Designing a nanobody against a FlgN family protein from Shewanellaceae

Target sequence: MTNLSQLISSQHQVLTELKELISQEKQALHAQQADVLLSLASTKANLLASLKQNDEIIAQQPDLALLKTDPELSQQVANTKQLLAECQQLNAENESLIELSLASLNRFSQALQVSRNSSSLTYDGKGKTSSISTLGNNLKA

Starting nanobody, numbered sequentially along the chain: QVQLQESGGGLVQAGGSLRLSCAVSGIALSKLSVYWYRQAPGKQRELVAIIFRGGRILYADSAKGRFTISRDNTKNTVYLQMDNLKPEDTAVYYCNALRGSDSYWGQGTQVTVSS

Predicted structure:
């Protein structure tokens, strides 16, 4: 009983930390703080690894069935799953902001490349034209 | 309002130790997660250590085994104990405190490690 409850509480704590970090990620995106974003990505990966490790420990518990049959443990699981859903929603919002930022940079990079191609006699347009023609899979500008 | 002040930086020989402080005013430290970052000349800021609001601690790989983050709620201060310092630890060190989506930064303290 105590061991399962402590393991679920640990997952809830890691998800709470993850929610805070995703919120900080959103602020860094709005403030265009690329160095903070890079540091947060590493921390986010660490928190996700902790969630996975804890899930594996929970799955190996001999009294695992109590998560479904014990009302207090079942409620802890439900609360933790709700927090996970909140993290997933916030993370999806940040992914959309990242996608929009990358698309804007790609459009600007393409405009600069087209302008340079118009002005340059020395460039092979195939490489840069190929970069333009692969817009959907373009490398980060 | 909420303010953070780093202190404890300075010049130290390689192999030496420093203890950085991040003093918080305007809010109880128990409500905050605190991140230590550092930025070396010509480089991007990088995370060093975190103490989350609930007390859980994470270290970047560069800090593991050498640095220790801690807090004292009665002094409203977070510490970064840095041992076995190396020249590559030379940087400005910043504390960053978070309450949910609110974020507060200090001004930084210079650490210089000479060989």
């Amino acid at each position: 009983m105590t061991n399962l409850s402590q393991l679920i509480s640990s997952q809830h704590q890691v998800l709470t930390e993850l929610k805070e970090l995703i919120s900080q990620e959103k602020q860094a995106l709005h403030a265009q703080q690329a160095d903070v974003l890079l540091s947060l990505a590493s921390t986010k990966a660490n928190l996700l690894a902790s969630l996975k490790q804890n899930d594996e420990i929970i799955a190996q518990q001999p009294d695992l069935a109590l998560l479904k049959t014990d009302p207090e443990l079942s409620q802890q699981v439900a609360n933790t799953k709700q927090l996970l859903a909140e993290c997933q929603q916030l993370n999806a919002e940040n992914e959309s902001l990242i996608e929009l930022s990358l698309a804007s940079l790609n459009r600007f990079s393409q405009a600069l490349q087209v302008s340079r191609n118009s002005s340059s006699l020395t460039y092979d347009g195939k490489g840069k034209t190929s970069s333009i023609s692969t817009l959907g899979n373009n490398l980060k500008a | 309002q909420v303010q953070l002040q780093e202190s404890g930086g300075g010049l130290v020989q390689a192999g030496g130790s420093l203890r950085l402080s991040c003093a918080v005013s305007g809010i109880a430290l128990s409500k905050l997660s605190v991140y230590w970052y550092r930025q070396a000349p010509g480089k991007q800021r990088e995370l060093v250590a975190i103490i989350f609001r609930g007390g859980r601690i994470l270290y970047a790989d560069s800090a593991k085994g050498r640095f220790t983050i801690s807090r004292d709620n009665t002094k409203n201060t977070v510490y970064l104990q840095m041992d076995n310092l190396k020249p590559e630890d030379t940087a400005v060190y910043y504390c960053n405190a978070l309450r949910g989506s609110d974020s507060y930064w200090g001004q930084g303290t210079q650490v210089t490690v000479s060989s």

Every structure and every effect on binding described here came from computation, not from experiment.

1. I50T was predicted to fall behind the baseline, at this point the starting design. In the binder's CDR2, I50 had rested against target T43, and with threonine the complex could not be modelled reliably. The smaller, more polar side chain probably offered less nonpolar cover for the methyl group of T43.

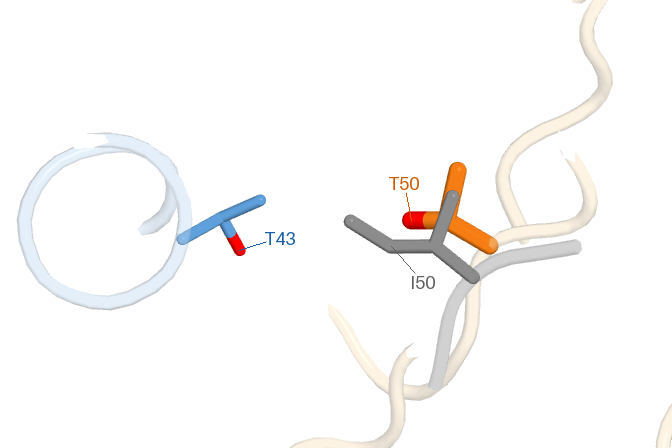
I50T beside target T43, with the old side chain in gray, the new one in orange and the target's residues in blue. Dashes in these pictures mark polar contacts in a single prediction; only those that persist from model to model count as bonds in the text.

2. For predicted binding, R56H was detrimental. The CDR2 arginine had lain against target E17 and formed a salt bridge with it, whereas the variant had no dependable docked arrangement. Histidine is shorter and mostly uncharged at neutral pH, so it probably could not replace that pairing.

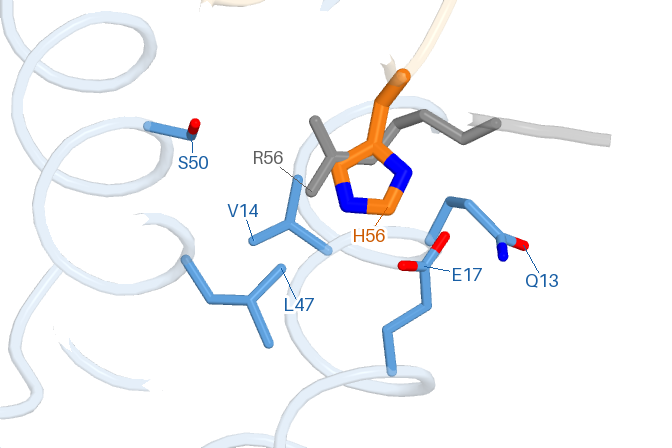
R56H with target Q13, V14, E17, L47 and S50.

3. S33A+F52A+S103V sharply reduced predicted binding. In the baseline, binder S33 in CDR1 hydrogen-bonded to target E20, F52 in CDR2 leaned on target E17, and S103 in CDR3 hydrogen-bonded to target Q24. The changes removed both hydroxyls and the aromatic ring, and the binder's placement became uncertain. No single loss could be blamed.

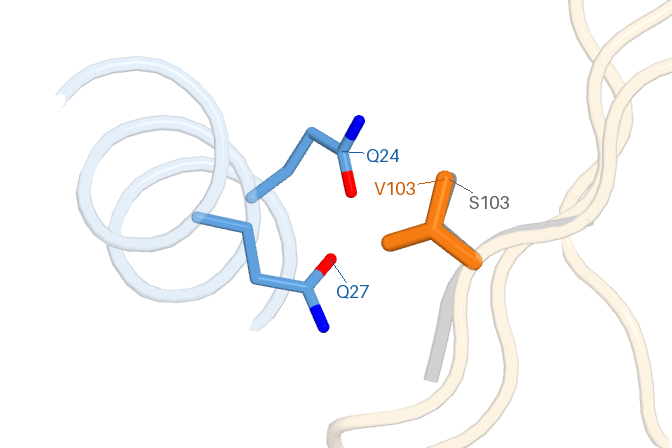
S103V with target Q24 and Q27, the variant overlaid on the earlier design's pose.

4. The computed effect of F52Y+L98V+S103R was strongly unfavorable. Besides disturbing the binder's contacts at 52 and 103, this trial shortened L98, a CDR3 residue that lay against target E20 and Q24. No trustworthy complex emerged. The added hydroxyl or the long arginine may have been hard to accommodate, but their effects were not separated.

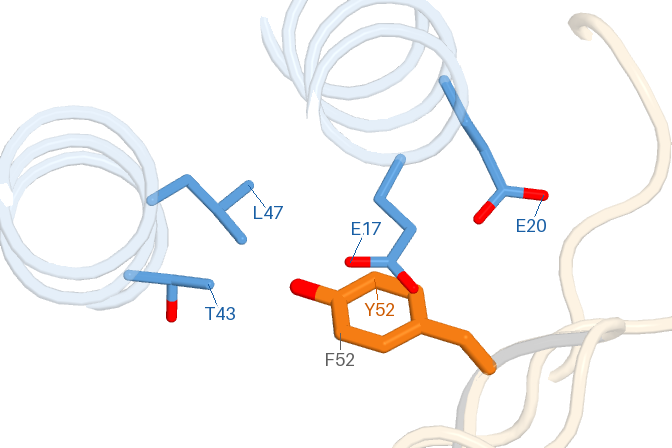
F52Y with target E17, E20, T43 and L47, the variant overlaid on the earlier design's pose.

5. F52S was expected to weaken binding greatly. With serine in place of the ring that had covered target E17, the binder found no convincing position. Because this change came alone, it pointed to position 52 itself: a broad nonpolar face was probably needed against the carbon stem of the glutamate.

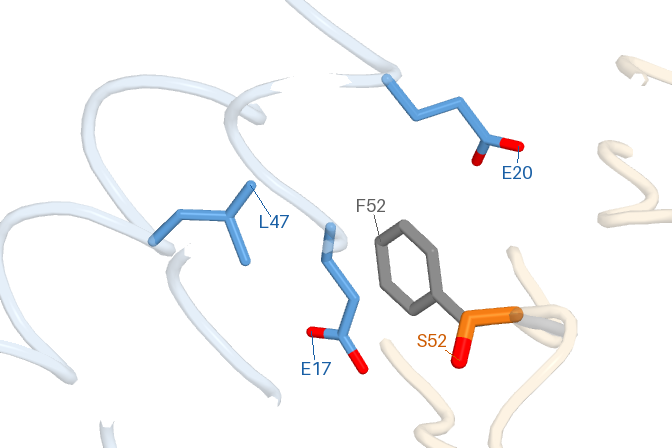
F52S with target E17, E20 and L47, the variant overlaid on the earlier design's pose.

6. In the modelled complex, the L98V variant bound more favorably than the baseline. Valine kept the leucine's contacts with target E20 and Q24, while the backbone of binder G100 gained a hydrogen bond to E20 and framework Y37 shifted from target S39 to V36. The more compact side chain may have let CDR3 settle closer to the helix. L98V was carried forward into the new baseline.

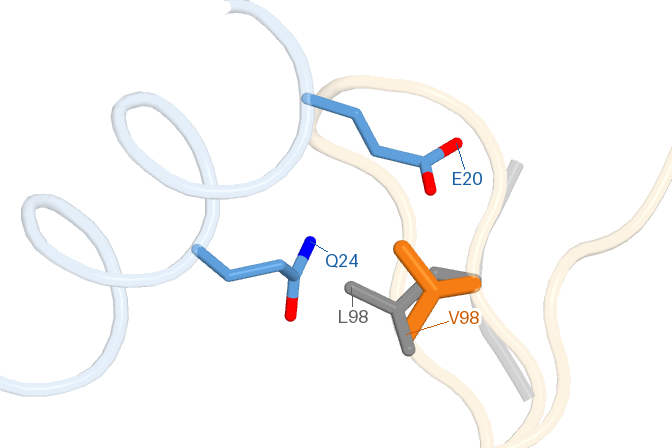
L98V with target E20 and Q24.

7. S33N+G54K+L58F came out far behind the baseline in the prediction. Binder S33 had bonded to target E20, while in CDR2, G54 had only grazed target Q13 and L58 had brushed target T43, N46 and L47. All three replacements were larger, so crowding was plausible, but the model was too uncertain to locate it.

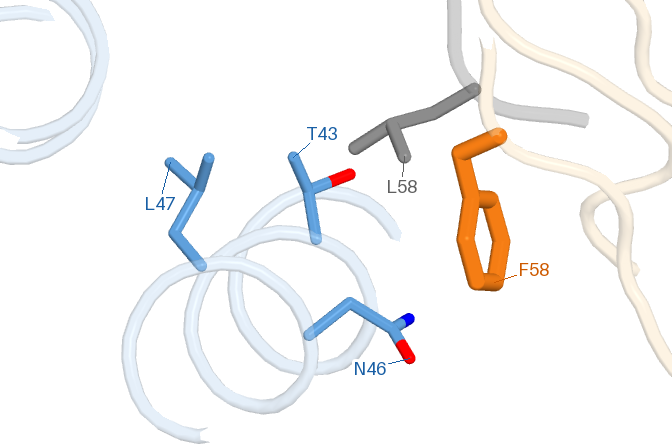
L58F with target T43, N46 and L47.

8. Y35S+R53N+S101Y was computed to be highly detrimental. On the binder, Y35 had lightly touched target E20, L21, Q24 and L40, R53 had formed a salt bridge with E20, and the backbone of S101 had bonded to target Q27. The variant could not be placed reliably. Losing a ring and a charge while adding bulk to CDR3 offered several possible causes.

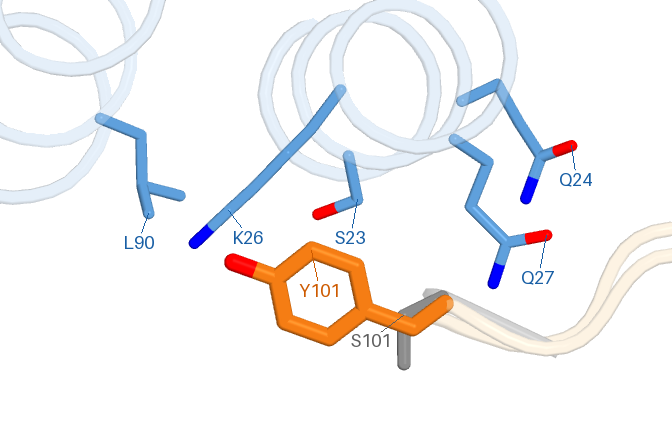
S101Y with target S23, Q24, K26, Q27 and L90, the variant overlaid on the earlier design's pose.

9. I50A reduced predicted binding. Alanine made no lasting contact with the target where isoleucine had reached T43, and binder Y37 also lost its hold on target V36. Together with I50T, this suggested that position 50 needed enough nonpolar bulk to span the gap.

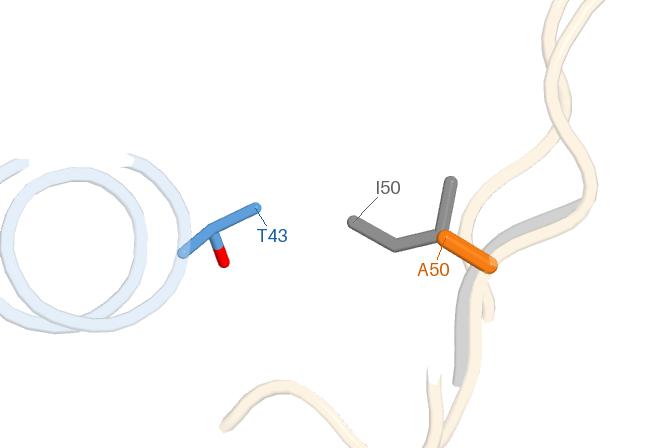
I50A with target T43.

10. The modelled effect of F52Y+G54T+G100Y was strongly unfavorable. Binder Y52 still met target E17 but lost the phenylalanine's contact with target L47. Y100 merely skimmed target E20 and Q24, where the glycine backbone had hydrogen-bonded to both. There were gains too: binder T54 bonded to target Q13, Y35 bonded to E20 and rested on L40, and S103 bonded to Q24. The new contacts apparently did not repay the losses.

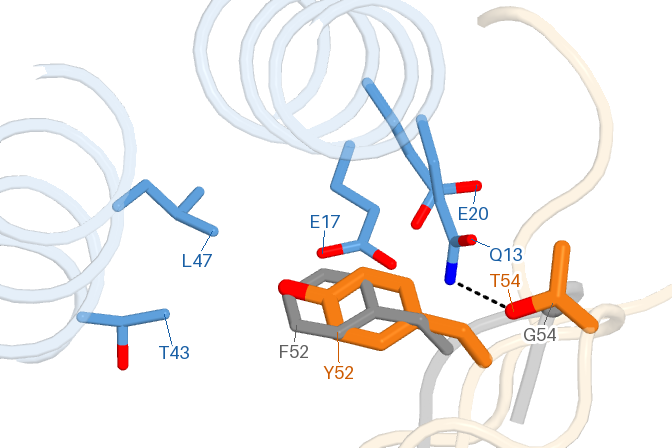
F52Y and G54T with target Q13, E17, E20, T43 and L47.

11. L32V+S101T+S103N was expected to weaken binding substantially. Binder position 32 stayed clear of the target. T101 gave up the serine's backbone bond to target Q27 and only brushed S23 and Q27, whereas N103 turned slight contacts with target Q24 and Q27 into hydrogen bonds. This exchange did not explain so large a drop.

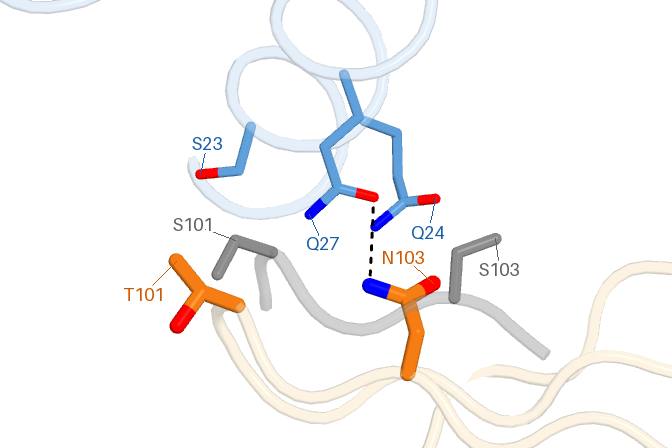
S103N and S101T with target S23, Q24 and Q27.

12. In the models, the Y35T+R56Y+G100N variant bound far less favorably than the baseline. It removed the binder's ring near target L21 and L40, the arginine paired with target E17, and the glycine whose backbone bonded to target E20 and Q24. No reliable complex remained. The result agreed with R56H, although the other changes could also have contributed.

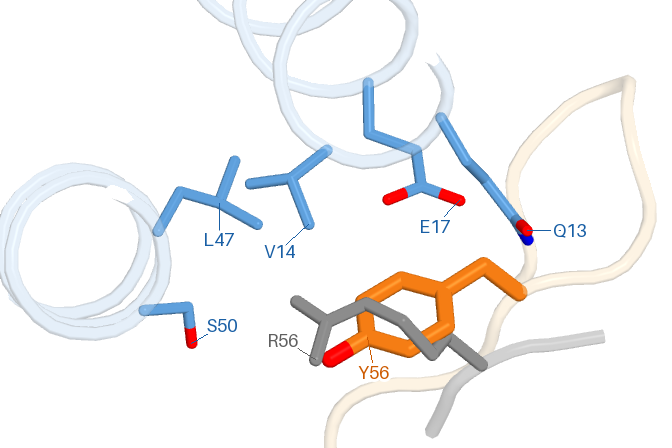
R56Y with target Q13, V14, E17, L47 and S50.

13. S33L+F52Q+L58F was predicted to finish well behind the baseline. Leucine could not supply the hydrogen bond from binder 33 to target E20, glutamine lacked the ring that had met target E17 and L47, and phenylalanine added bulk near target T43 and N46. The docking was uncertain and the causes inseparable, though F52S made position 52 a likely contributor.

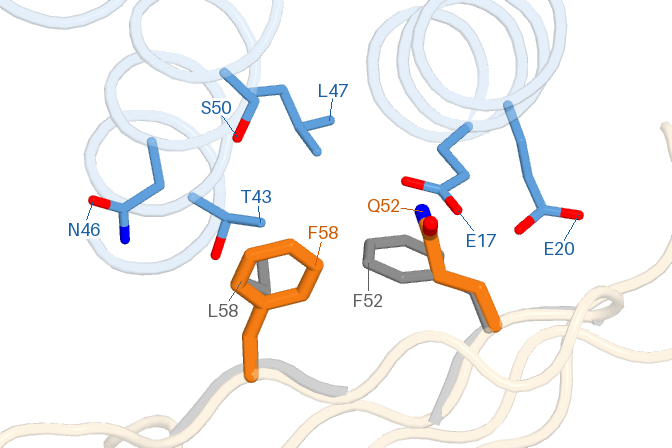
F52Q and L58F with target E17, E20, T43, N46, L47 and S50, the variant overlaid on the earlier design's pose.

14. For computed binding, V98M was detrimental. Methionine still lay against target E20 and Q24, and binder Y37 and N96 even gained hydrogen bonds to Q24, so the contacts did not account for the result. Since valine had outperformed both leucine and methionine, a short, branched side chain seemed to suit this position.

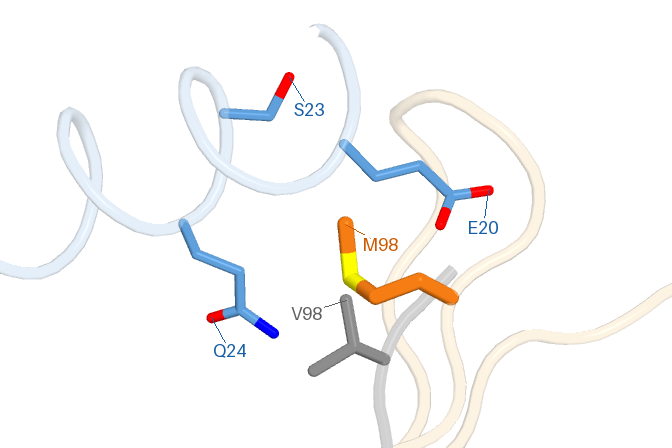
V98M with target E20, S23 and Q24.

15. K31D+L58D+S103N improved predicted binding. Where leucine had made only glancing contact, binder D58 sat against target T43 and hydrogen-bonded to T43 and N46, whose side chains can both donate to a carboxylate. Binder Y35 and F52 also reached target L21, and the G54 backbone bonded to target E17. Position 31 remained off the interface, and N103, like the serine, only brushed target Q24 and Q27. L58D was the most visible explanation, but it was not isolated. All three changes entered the baseline.

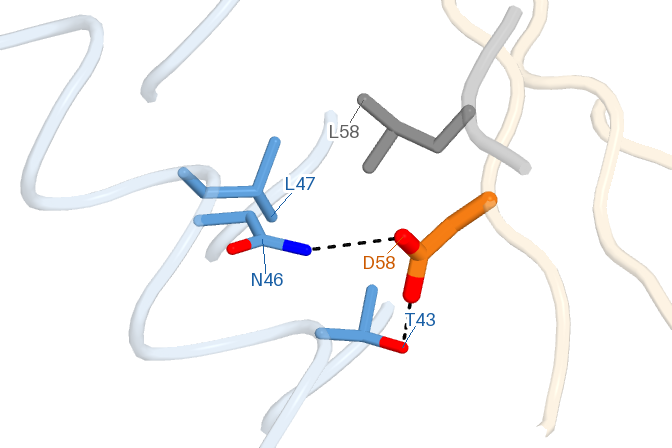
L58D with target T43, N46 and L47.

16. The computed effect of D102T was essentially nil. Neither aspartate nor threonine at this CDR3 position engaged the target consistently, which probably explained why removing the charge mattered so little. The baseline kept D102.

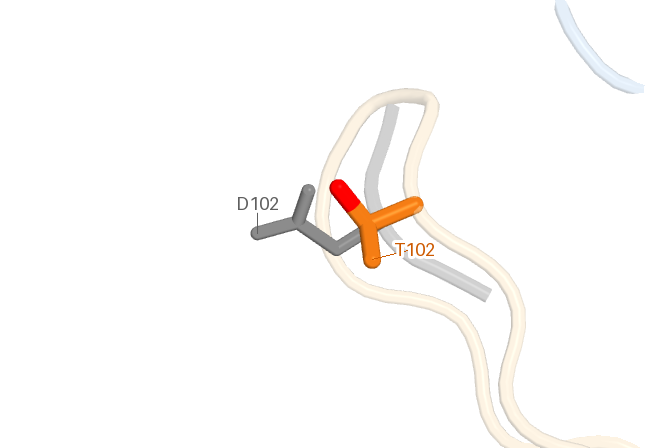
D102T, with no target residue close enough to be drawn.

17. R53M+G54A+D58I was expected to leave binding about unchanged. Binder M53 lost the arginine's salt bridge to target E20 and its contact with T16. A54 traded the backbone bond to target E17 for contact with Q13, and I58 replaced hydrogen bonds with packing against target T43, N46 and L47. Elsewhere, binder F52 left target L21 and T43 for E20, Y35 bonded to E20 as G100 let go of it, and R56 gained packing against E17. Gains and losses seemingly balanced, and the baseline stood.

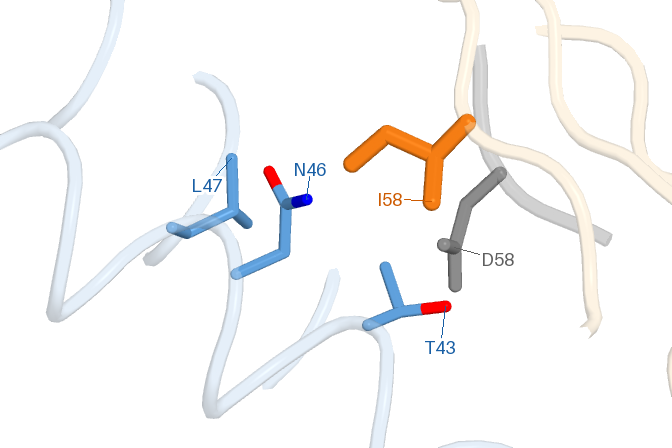
D58I with target T43, N46 and L47.

18. In the modelled complex, the L32V+S101T+D102T variant bound about as favorably as the baseline and was not adopted. Binder positions 32 and 102 stayed away from the target, while T101 brushed target S23 and Q27 where serine no longer made a regular contact. This variant contained every change from trial 11, so their cost apparently depended on the surrounding sequence.

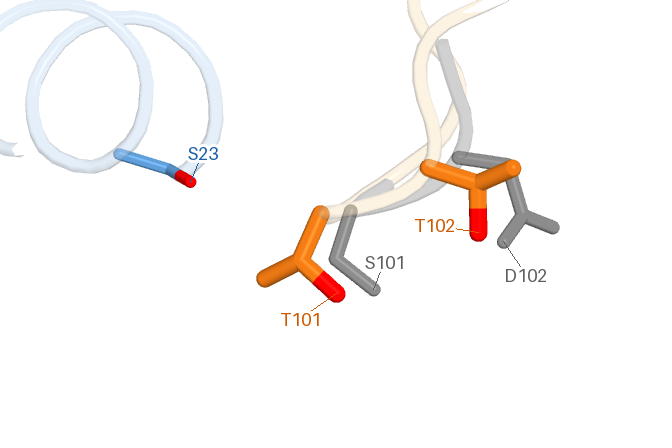
S101T and D102T with target S23.

The best design was the baseline from trial 15, carrying K31D+L58D+L98V+S103N. It was predicted to bind far better than the starting design, with moderate confidence in its modelled interface.

Final sequence: QVQLQESGGGLVQAGGSLRLSCAVSGIALSDLSVYWYRQAPGKQRELVAIIFRGGRIDYADSAKGRFTISRDNTKNTVYLQMDNLKPEDTAVYYCNAVRGSDNYWGQGTQVTVSS

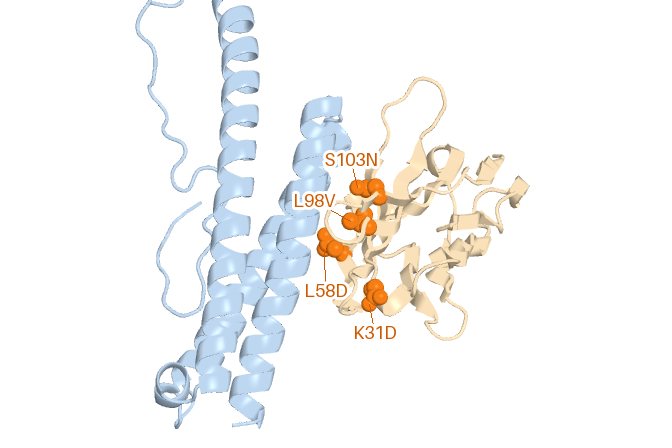
The whole final complex, with the target in pale blue, the binder in pale orange and the side chains that differ from the start as orange spheres.

The predictions favored a binder that combined nonpolar packing with polar partners for the target's helical face. The clearest preferences were for F52 over target E17, L21, T43 and L47, a bulky nonpolar I50 against target T43, a positively charged R56 paired with target E17, and a compact V98 against target E20 and Q24.

Around these, the binder's S33 hydroxyl and G100 backbone bonded to target E20, Y35 covered target L21 and Q24, and framework Y37 and L47 rested on target V36 and S39. Changes at 33, 35 and 100 always accompanied large predicted losses, though never alone. Binder 58 accepted either aspartate for hydrogen bonding or isoleucine for packing, and the R53 salt bridge was dispensable in the combination containing that isoleucine. Position 102 tolerated threonine.

The predictions argued against shrinking binder 50, removing the ring at 52 or the charge at 56, and lengthening 98. Less certainly, they disfavored tyrosine at 52, phenylalanine at 58 and replacing the glycine at 100. They also warned against judging a design by added hydrogen bonds, which appeared in variants that fared worse as well as in those that fared better.